# Fitting a nanobody to a DUF1064 protein

One lysine stands out in this binding site. It sits on a helix of the target, a DUF1064 domain-containing protein from Candidatus Scalindua sp., and the starting nanobody surrounds it with tyrosines and asparagines.

Target sequence: MSGARWTSKQLEAFEGKRPKVKAQWATIGGKKHYFRSQWEVDFAYYLEMLKQYKQIQEWEYEPKTFWFEQIKRGVRSYLPDFRVTEKDQSIIYYEVKGYMDARSKTKLKRMKKYYPDVKLQLVQASQIKEIRNKFSFLFK

Starting nanobody: QVQLQESGGGLVQAGGSLRLSCAVSGISMSRIIFYWYRQAPGKQRELVAIIIGEGFTHYADSAKGRFTISRDNTKNTVYLQMDNLKPEDTAVYYCNAYLRLINYWGQGTQVTVSS

Computed backbone of the complex, before any changes:
């Protein structure tokens, strides 16, 4: 039904260049989410396409906060942007980040230290661009 | 561990046909997205065809109606059938698999179409 096509307003905002896009509501896969960037919206459309073509079982936006209970100041928790359930039931978390800043590096280090069995992958701006190129038929 | 190896390129006259093969190892064929790309001298690499799962295919305008992407999971092979070849199809053709945001590339096979 929906989820694979962009609205005329989304296309118009996209036309001409790729600005950093502010937080927005979008309905993808029949569910409405308040995404925090255009890159998150783009990634959600990609995940929904994968679900529709049975490449993954499910995806969820902002699914679970990981607490670093041993940390008393600074980065004490982490909420990944997405969780994906693969067809074999394995779980991968994704963080969609335009820049690798100091807080993001700290989150990754702490996830590796305190949650070593959790699979977490960073999705950078270049990978979002690659997705758009590889799946251009989805974003037209 | 993941390896893609293209074969089947060569010299062919305009109007002719070639079938490219991409042998896939180190990765399960199911649920992988496969691409054919090509790159002509002095040009950027461009999409030719996509196959998603068993049933969805998509083609660049330049290939539509002439080229067919397919897969044989029992042989771990992806194919590109190229018919009615034109000199402008001359390029190095690359097989590409895309899984969990990682590209896996073959080394390419040269296709040369003489007029």
């Amino acid at each position: 039904m929906s989820g694979a096509r962009w609205t005329s307003k989304q296309l118009e905002a996209f036309e001409g260049k790729r600005p950093k896009v502010k937080a927005q509501w979008a309905t993808i896969g029949g569910k409405k989410h308040y995404f925090r960037s255009q890159w998150e919206v783009d990634f959600a459309y990609y995940l929904e396409m994968l679900k529709q073509y049975k490449q993954i079982q499910e995806w969820e936006y902002e699914p679970k906060t990981f607490w670093f209970e041993q940390i008393k100041r600074g980065v004490r928790s982490y909420l990944p942007d997405f969780r994906v359930t693969e067809k074999d039931q394995s779980i991968i978390y994704y963080e969609v980040k335009g820049y690798m800043d100091a807080r993001s590096k700290t989150k990754l280090k702490r996830m590796k230290k305190y949650y070593p069995d959790v699979k977490l992958q960073l999705v950078q701006a270049s990978q979002i661009k690659e997705i758009r190129n590889k799946f251009s038929f989805l974003f037209k | 561990q993941v390896q893609l190896q293209e074969s089947g390129g060569g010299l062919v006259q305009a109007g002719g046909s070639l079938r490219l093969s991409c042998a896939v190892s180190g990765i399960s064929m199911s649920r992988i997205i496969f691409y054919w790309y090509r790159q002509a001298p002095g040009k950027q690499r461009e999409l030719v065809a996509i196959i998603i799962g068993e049933g969805f295919t998509h083609y660049a305008d330049s290939a539509k109606g002439r080229f067919t992407i397919s897969r044989d999971n029992t042989k771990n092979t992806v194919y590109l059938q190229m018919d009615n070849l034109k000199p402008e199809d001359t390029a190095v053709y690359y097989c590409n698999a895309y899984l969990r945001l990682i590209n896996y590339w073959g080394q390419g096979t040269q296709v040369t179409v003489s007029s």

That lysine is Lys134, with residues numbered sequentially along each chain rather than by an antibody convention. Every structure and outcome here is computed, not measured in an experiment. Each mutant makes one replacement in the working design, the best nanobody so far.

1. Tyrosine in place of Leu101, in the binder's CDR3 loop, is predicted to weaken binding greatly. Leucine nestles among the target's Phe43, Tyr46, Tyr94, Val123 and Ile131. Tyrosine reaches Gln127 but loses Phe43 and Tyr46, while the binder's Arg100 lets go of target Ile92 and Gln121. The longer, polar-tipped ring probably fits this hydrophobic pocket poorly.

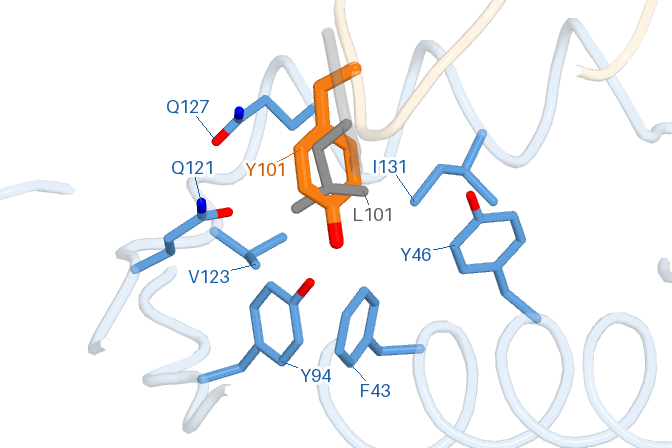
Tyrosine (orange) in place of Leu101 (gray), with target residues including Phe43, Tyr46 and Tyr94 in blue. Only one of the repeated predictions is pictured each time, with dashes for its possible hydrogen bonds; the description keeps to bonds found in a majority of the models.

2. If the binder takes on arginine in place of Leu101, its predicted engagement is severely impaired. The mutant has no reliable modelled pose, so its contacts are unknown, but a charged group is a plausible misfit in leucine's greasy pocket.

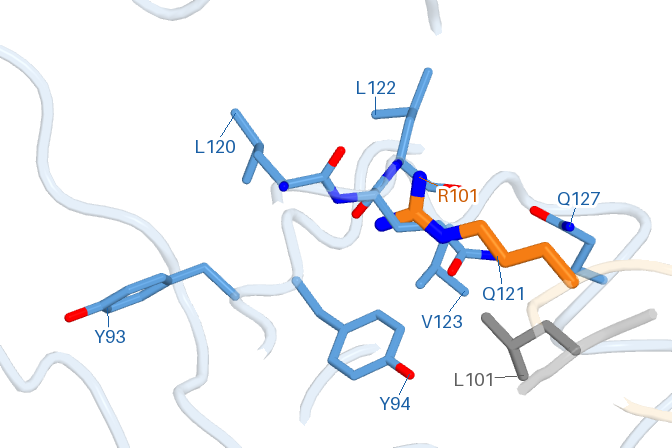
Arginine in place of Leu101, laid onto the earlier design's pose near target Tyr94, Val123 and Gln127.

3. Taken on its own, arginine in place of Asn103 in CDR3 appears to disfavor computed binding strongly. Asparagine hydrogen-bonds to target Lys134, whereas arginine cannot be placed with confidence. Bringing another positive charge toward the lysine may be the trouble.

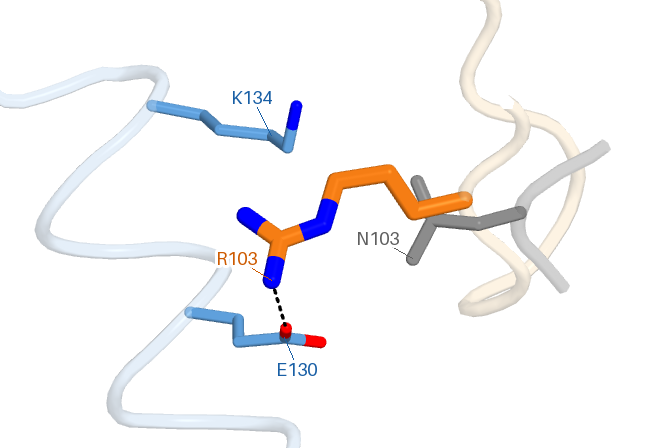
Arginine in place of Asn103, with target Glu130 and Lys134.

4. It would seem that isoleucine in place of Tyr98 in CDR3 leaves predicted affinity lower. Tyrosine lies against the target's Tyr46, Ile131, Lys134 and Phe135, and isoleucine keeps only Lys134. Elsewhere, binder Leu101 gains a backbone hydrogen bond to target Gln127, but binder Tyr35 and Arg100 lose contacts. A short, branched side chain probably cannot span this surface.

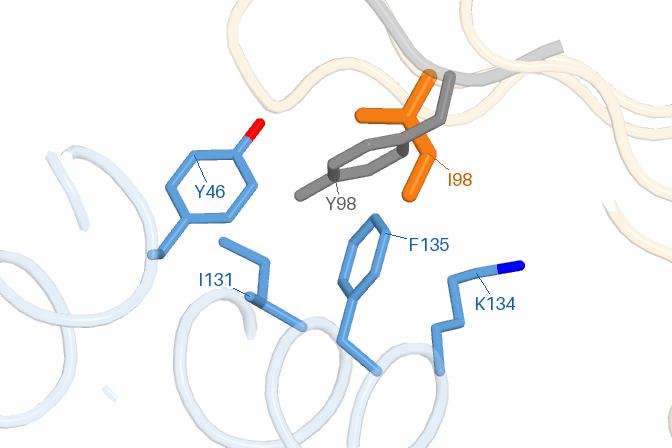
Isoleucine in place of Tyr98, with target Tyr46, Ile131, Lys134 and Phe135.

5. If threonine is introduced in place of Ile32 in CDR1, the computed verdict for binding is improvement. Both residues merely graze target Gln55, so the contacts do not explain the gain. Thr32 joins the working design.

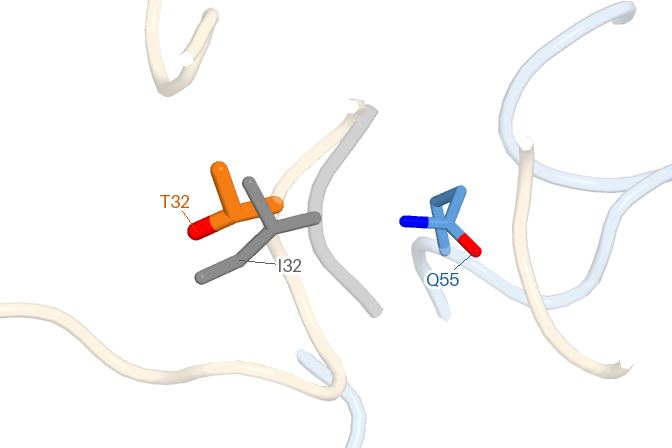
Threonine in place of Ile32, with target Gln55.

6. With tyrosine in place of Asn96 in CDR3, predicted affinity decreases relative to the working design. Tyrosine keeps the hydrogen bond to target Lys134 and also leans against it. Binder Tyr37, however, loses its bond to that lysine, and binder Leu101 loses target Phe43, while Arg100 trades a bond to target Gln121 for one to Gln55. The bulky ring may displace its neighbors, and Asn96 stays.

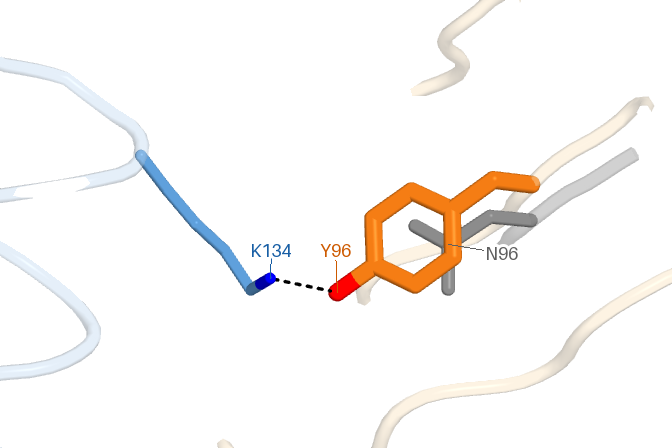
Tyrosine in place of Asn96, with target Lys134.

7. Leucine in place of Tyr98 weakens modelled binding. It retains target Phe135 but gives up Tyr46 and Lys134, and binder Tyr35 loses its hydrogen bond to the Lys134 backbone. Like isoleucine, leucine covers only part of tyrosine's footprint, suggesting that the broad ring matters.

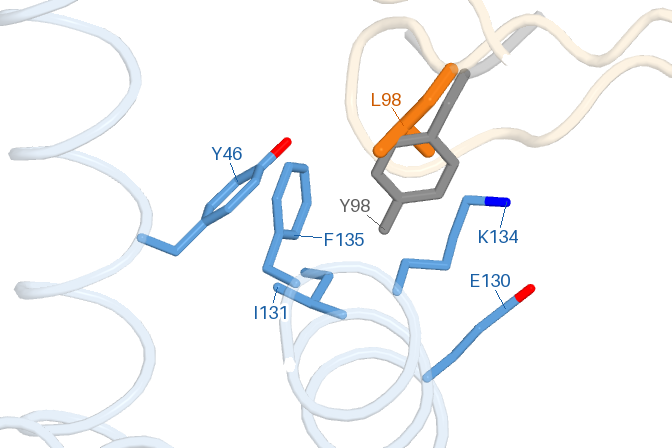
Leucine in place of Tyr98, with target residues including Tyr46, Lys134 and Phe135.

8. If the binder takes on leucine in place of Phe56 in CDR2, its engagement is expected to be preserved. In the working design phenylalanine rests on target Tyr53, and leucine touches both Tyr53 and Phe137. Contacts lost between CDR3 and target Gln121 and Gln127 may offset that addition. Phe56 stays.

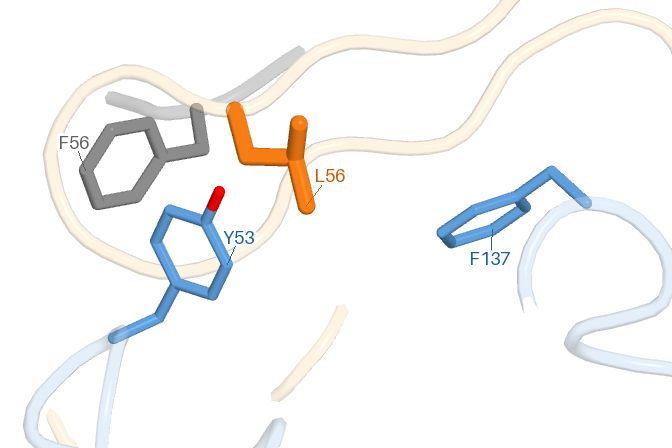
Leucine in place of Phe56, with target Tyr53 and Phe137.

9. Taken on its own, serine in place of Thr32 appears binding-neutral in the prediction. Serine brushes target Gln55 as lightly as threonine does, so threonine's methyl group seems to add little. The working design keeps Thr32.

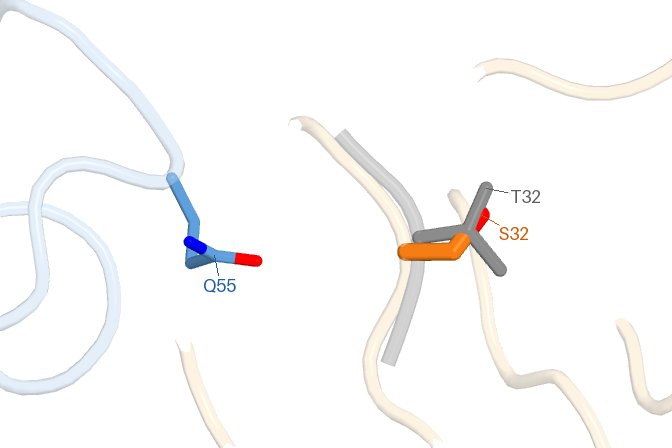
Serine in place of Thr32, with target Gln55.

10. It would seem that valine in place of Arg31 in CDR1 leaves predicted affinity higher. A salt bridge to target Asp88 gives way to packing against Lys87, and the backbone of binder Thr32 gains a hydrogen bond to target Gln55. Surface salt bridges often contribute little because water competes for the charges, and a compact, neutral residue may let the loop settle better. Val31 is carried forward.

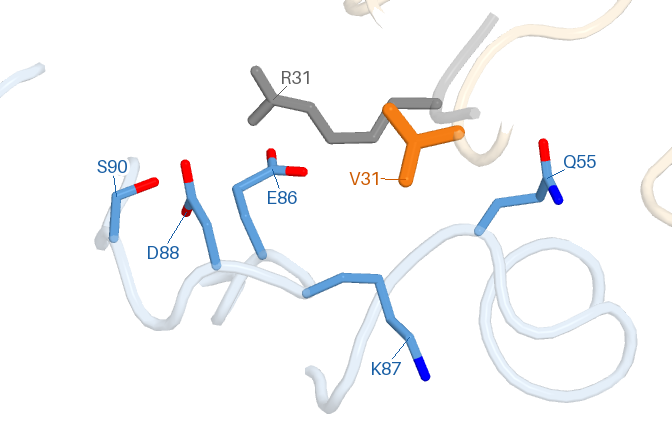
Valine in place of Arg31, with target residues including Gln55, Lys87 and Asp88.

11. With valine in place of Tyr35 in CDR1, the predicted verdict for binding is improvement. Tyrosine presses on target Lys134 and hydrogen-bonds to its backbone, while valine hardly reaches it. In exchange, binder Leu47 meets Lys134, binder Ile50 meets target Phe135, and Leu101 shifts from target Ile131 to Gln127. Removing the ring may make room for neighbors to close in. Val35 enters the working design.

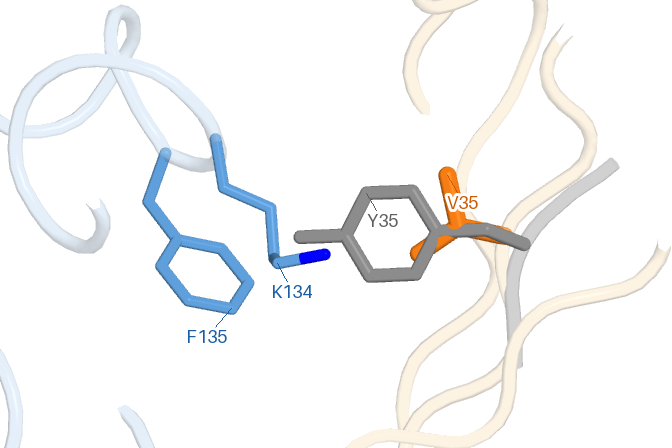
Valine in place of Tyr35, with target Lys134 and Phe135.

12. With valine in place of Ile33 in CDR1, computed affinity is maintained. Either side chain sits against target Phe135, so isoleucine's extra carbon looks dispensable. Ile33 stays.

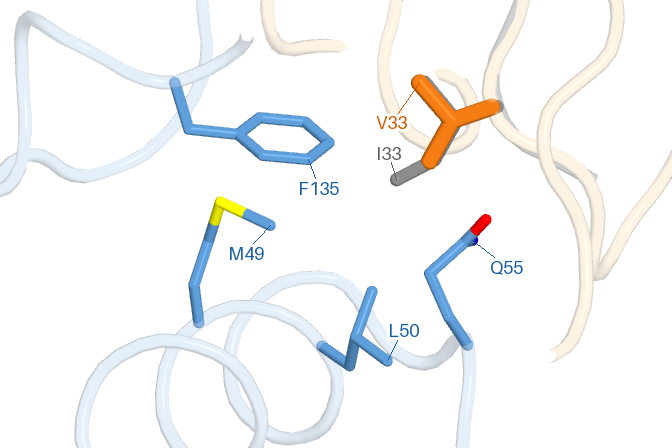
Valine in place of Ile33, with target Met49, Leu50, Gln55 and Phe135.

13. Aspartate in place of Val35 leaves predicted binding essentially unchanged. Valine's glancing contact with target Lys134 becomes a salt bridge, but binder Leu47 loses touch with the lysine. That loss, or the cost of stripping water from the charges, may cancel the benefit. Val35 remains.

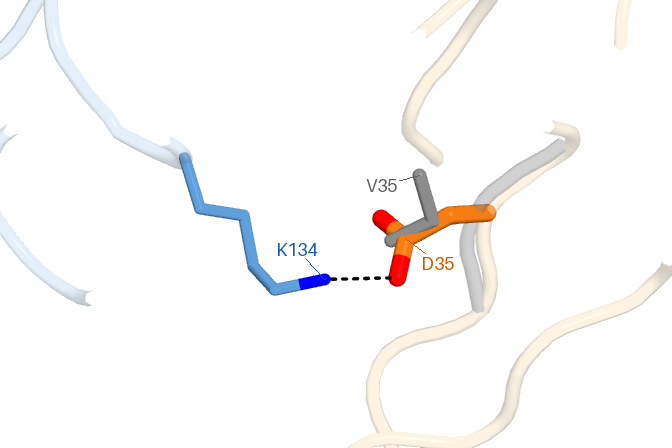
Aspartate in place of Val35, with target Lys134.

14. If the binder takes on tyrosine in place of His58 in CDR2, its modelled engagement is preserved. Both rings lie against target Phe137 and apparently serve about equally well. His58 is retained.

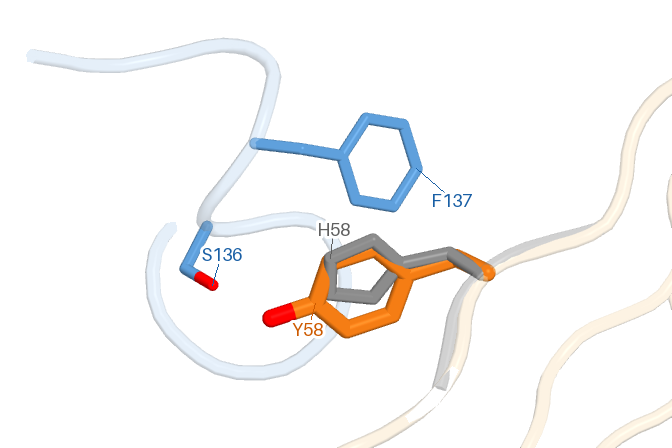
Tyrosine in place of His58, with target Ser136 and Phe137.

15. By itself, valine in place of Ser30 in CDR1 appears neutral for computed binding. The hydrogen bond to target Gln55 comes from the binder's backbone, which is probably why it survives the replacement. Ser30 stays.

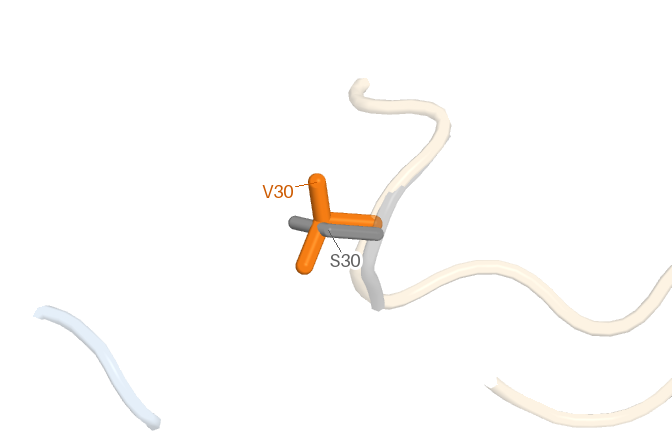
Valine in place of Ser30, with no target residue close enough to be drawn.

16. It would seem that leucine in place of Ser30 leaves predicted affinity about where it was. The backbone bond to target Gln55 persists with this larger side chain too, and the working design again keeps serine.

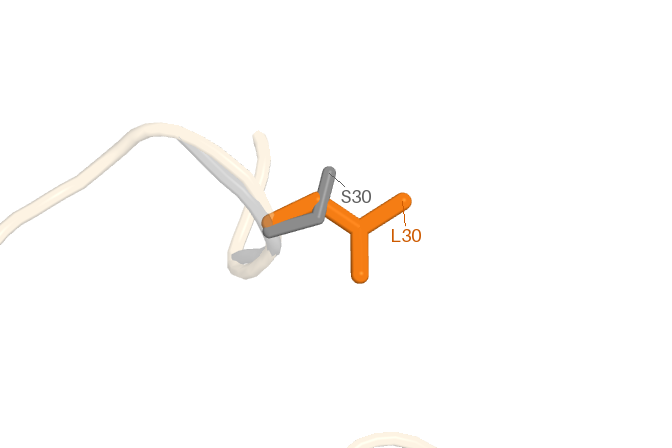
Leucine in place of Ser30, with no target residue near enough to show.

The best design overall carries valine in place of Arg31, threonine in place of Ile32 and valine in place of Tyr35. It is predicted to bind far better than the starting nanobody.

Final sequence: QVQLQESGGGLVQAGGSLRLSCAVSGISMSVTIFVWYRQAPGKQRELVAIIIGEGFTHYADSAKGRFTISRDNTKNTVYLQMDNLKPEDTAVYYCNAYLRLINYWGQGTQVTVSS

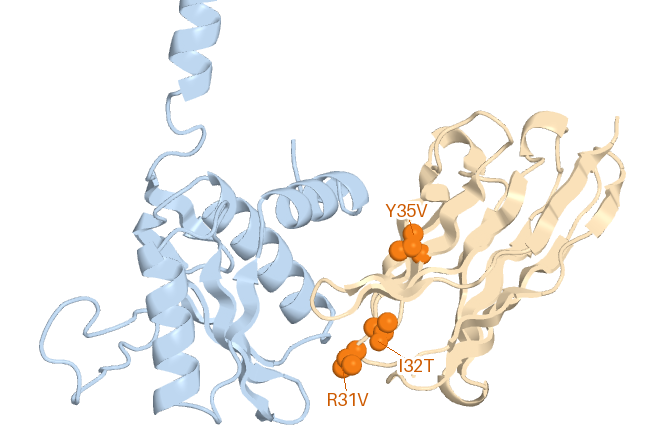
The final complex, with the target pale blue, the binder pale orange and the changed side chains Val31, Thr32 and Val35 as orange spheres.

What does this target want from a binder? The predictions favor an interface anchored by CDR3, with leucine at 101 in the pocket lined by target Phe43, Tyr46, Tyr94 and Val123, and a broad tyrosine at 98 spanning target Tyr46, Lys134 and Phe135. Around Lys134 they favor small, neutral hydrogen-bond partners at 96 and 103, alongside framework Tyr37. Binder Arg100 adds a salt bridge to target Glu86, though no mutant tests its worth.

Hydrophobic or ring-bearing side chains at binder positions 33, 50, 52, 56 and 58 cover target Tyr53, Phe135 and Phe137, with conservative replacements tolerated at 33, 56 and 58. In CDR1 the predictions favor compact residues: valine at 31, threonine or serine at 32, and valine or aspartate at 35. Position 30 bonds through its backbone and accepts each side chain tried.

The predictions argue against tyrosine or arginine at 101, arginine at 103, a bulky ring at 96 and a smaller aliphatic residue at 98. They also favor judging a hydrogen bond or salt bridge together with its neighbors, since giving one up can accompany a better modelled fit.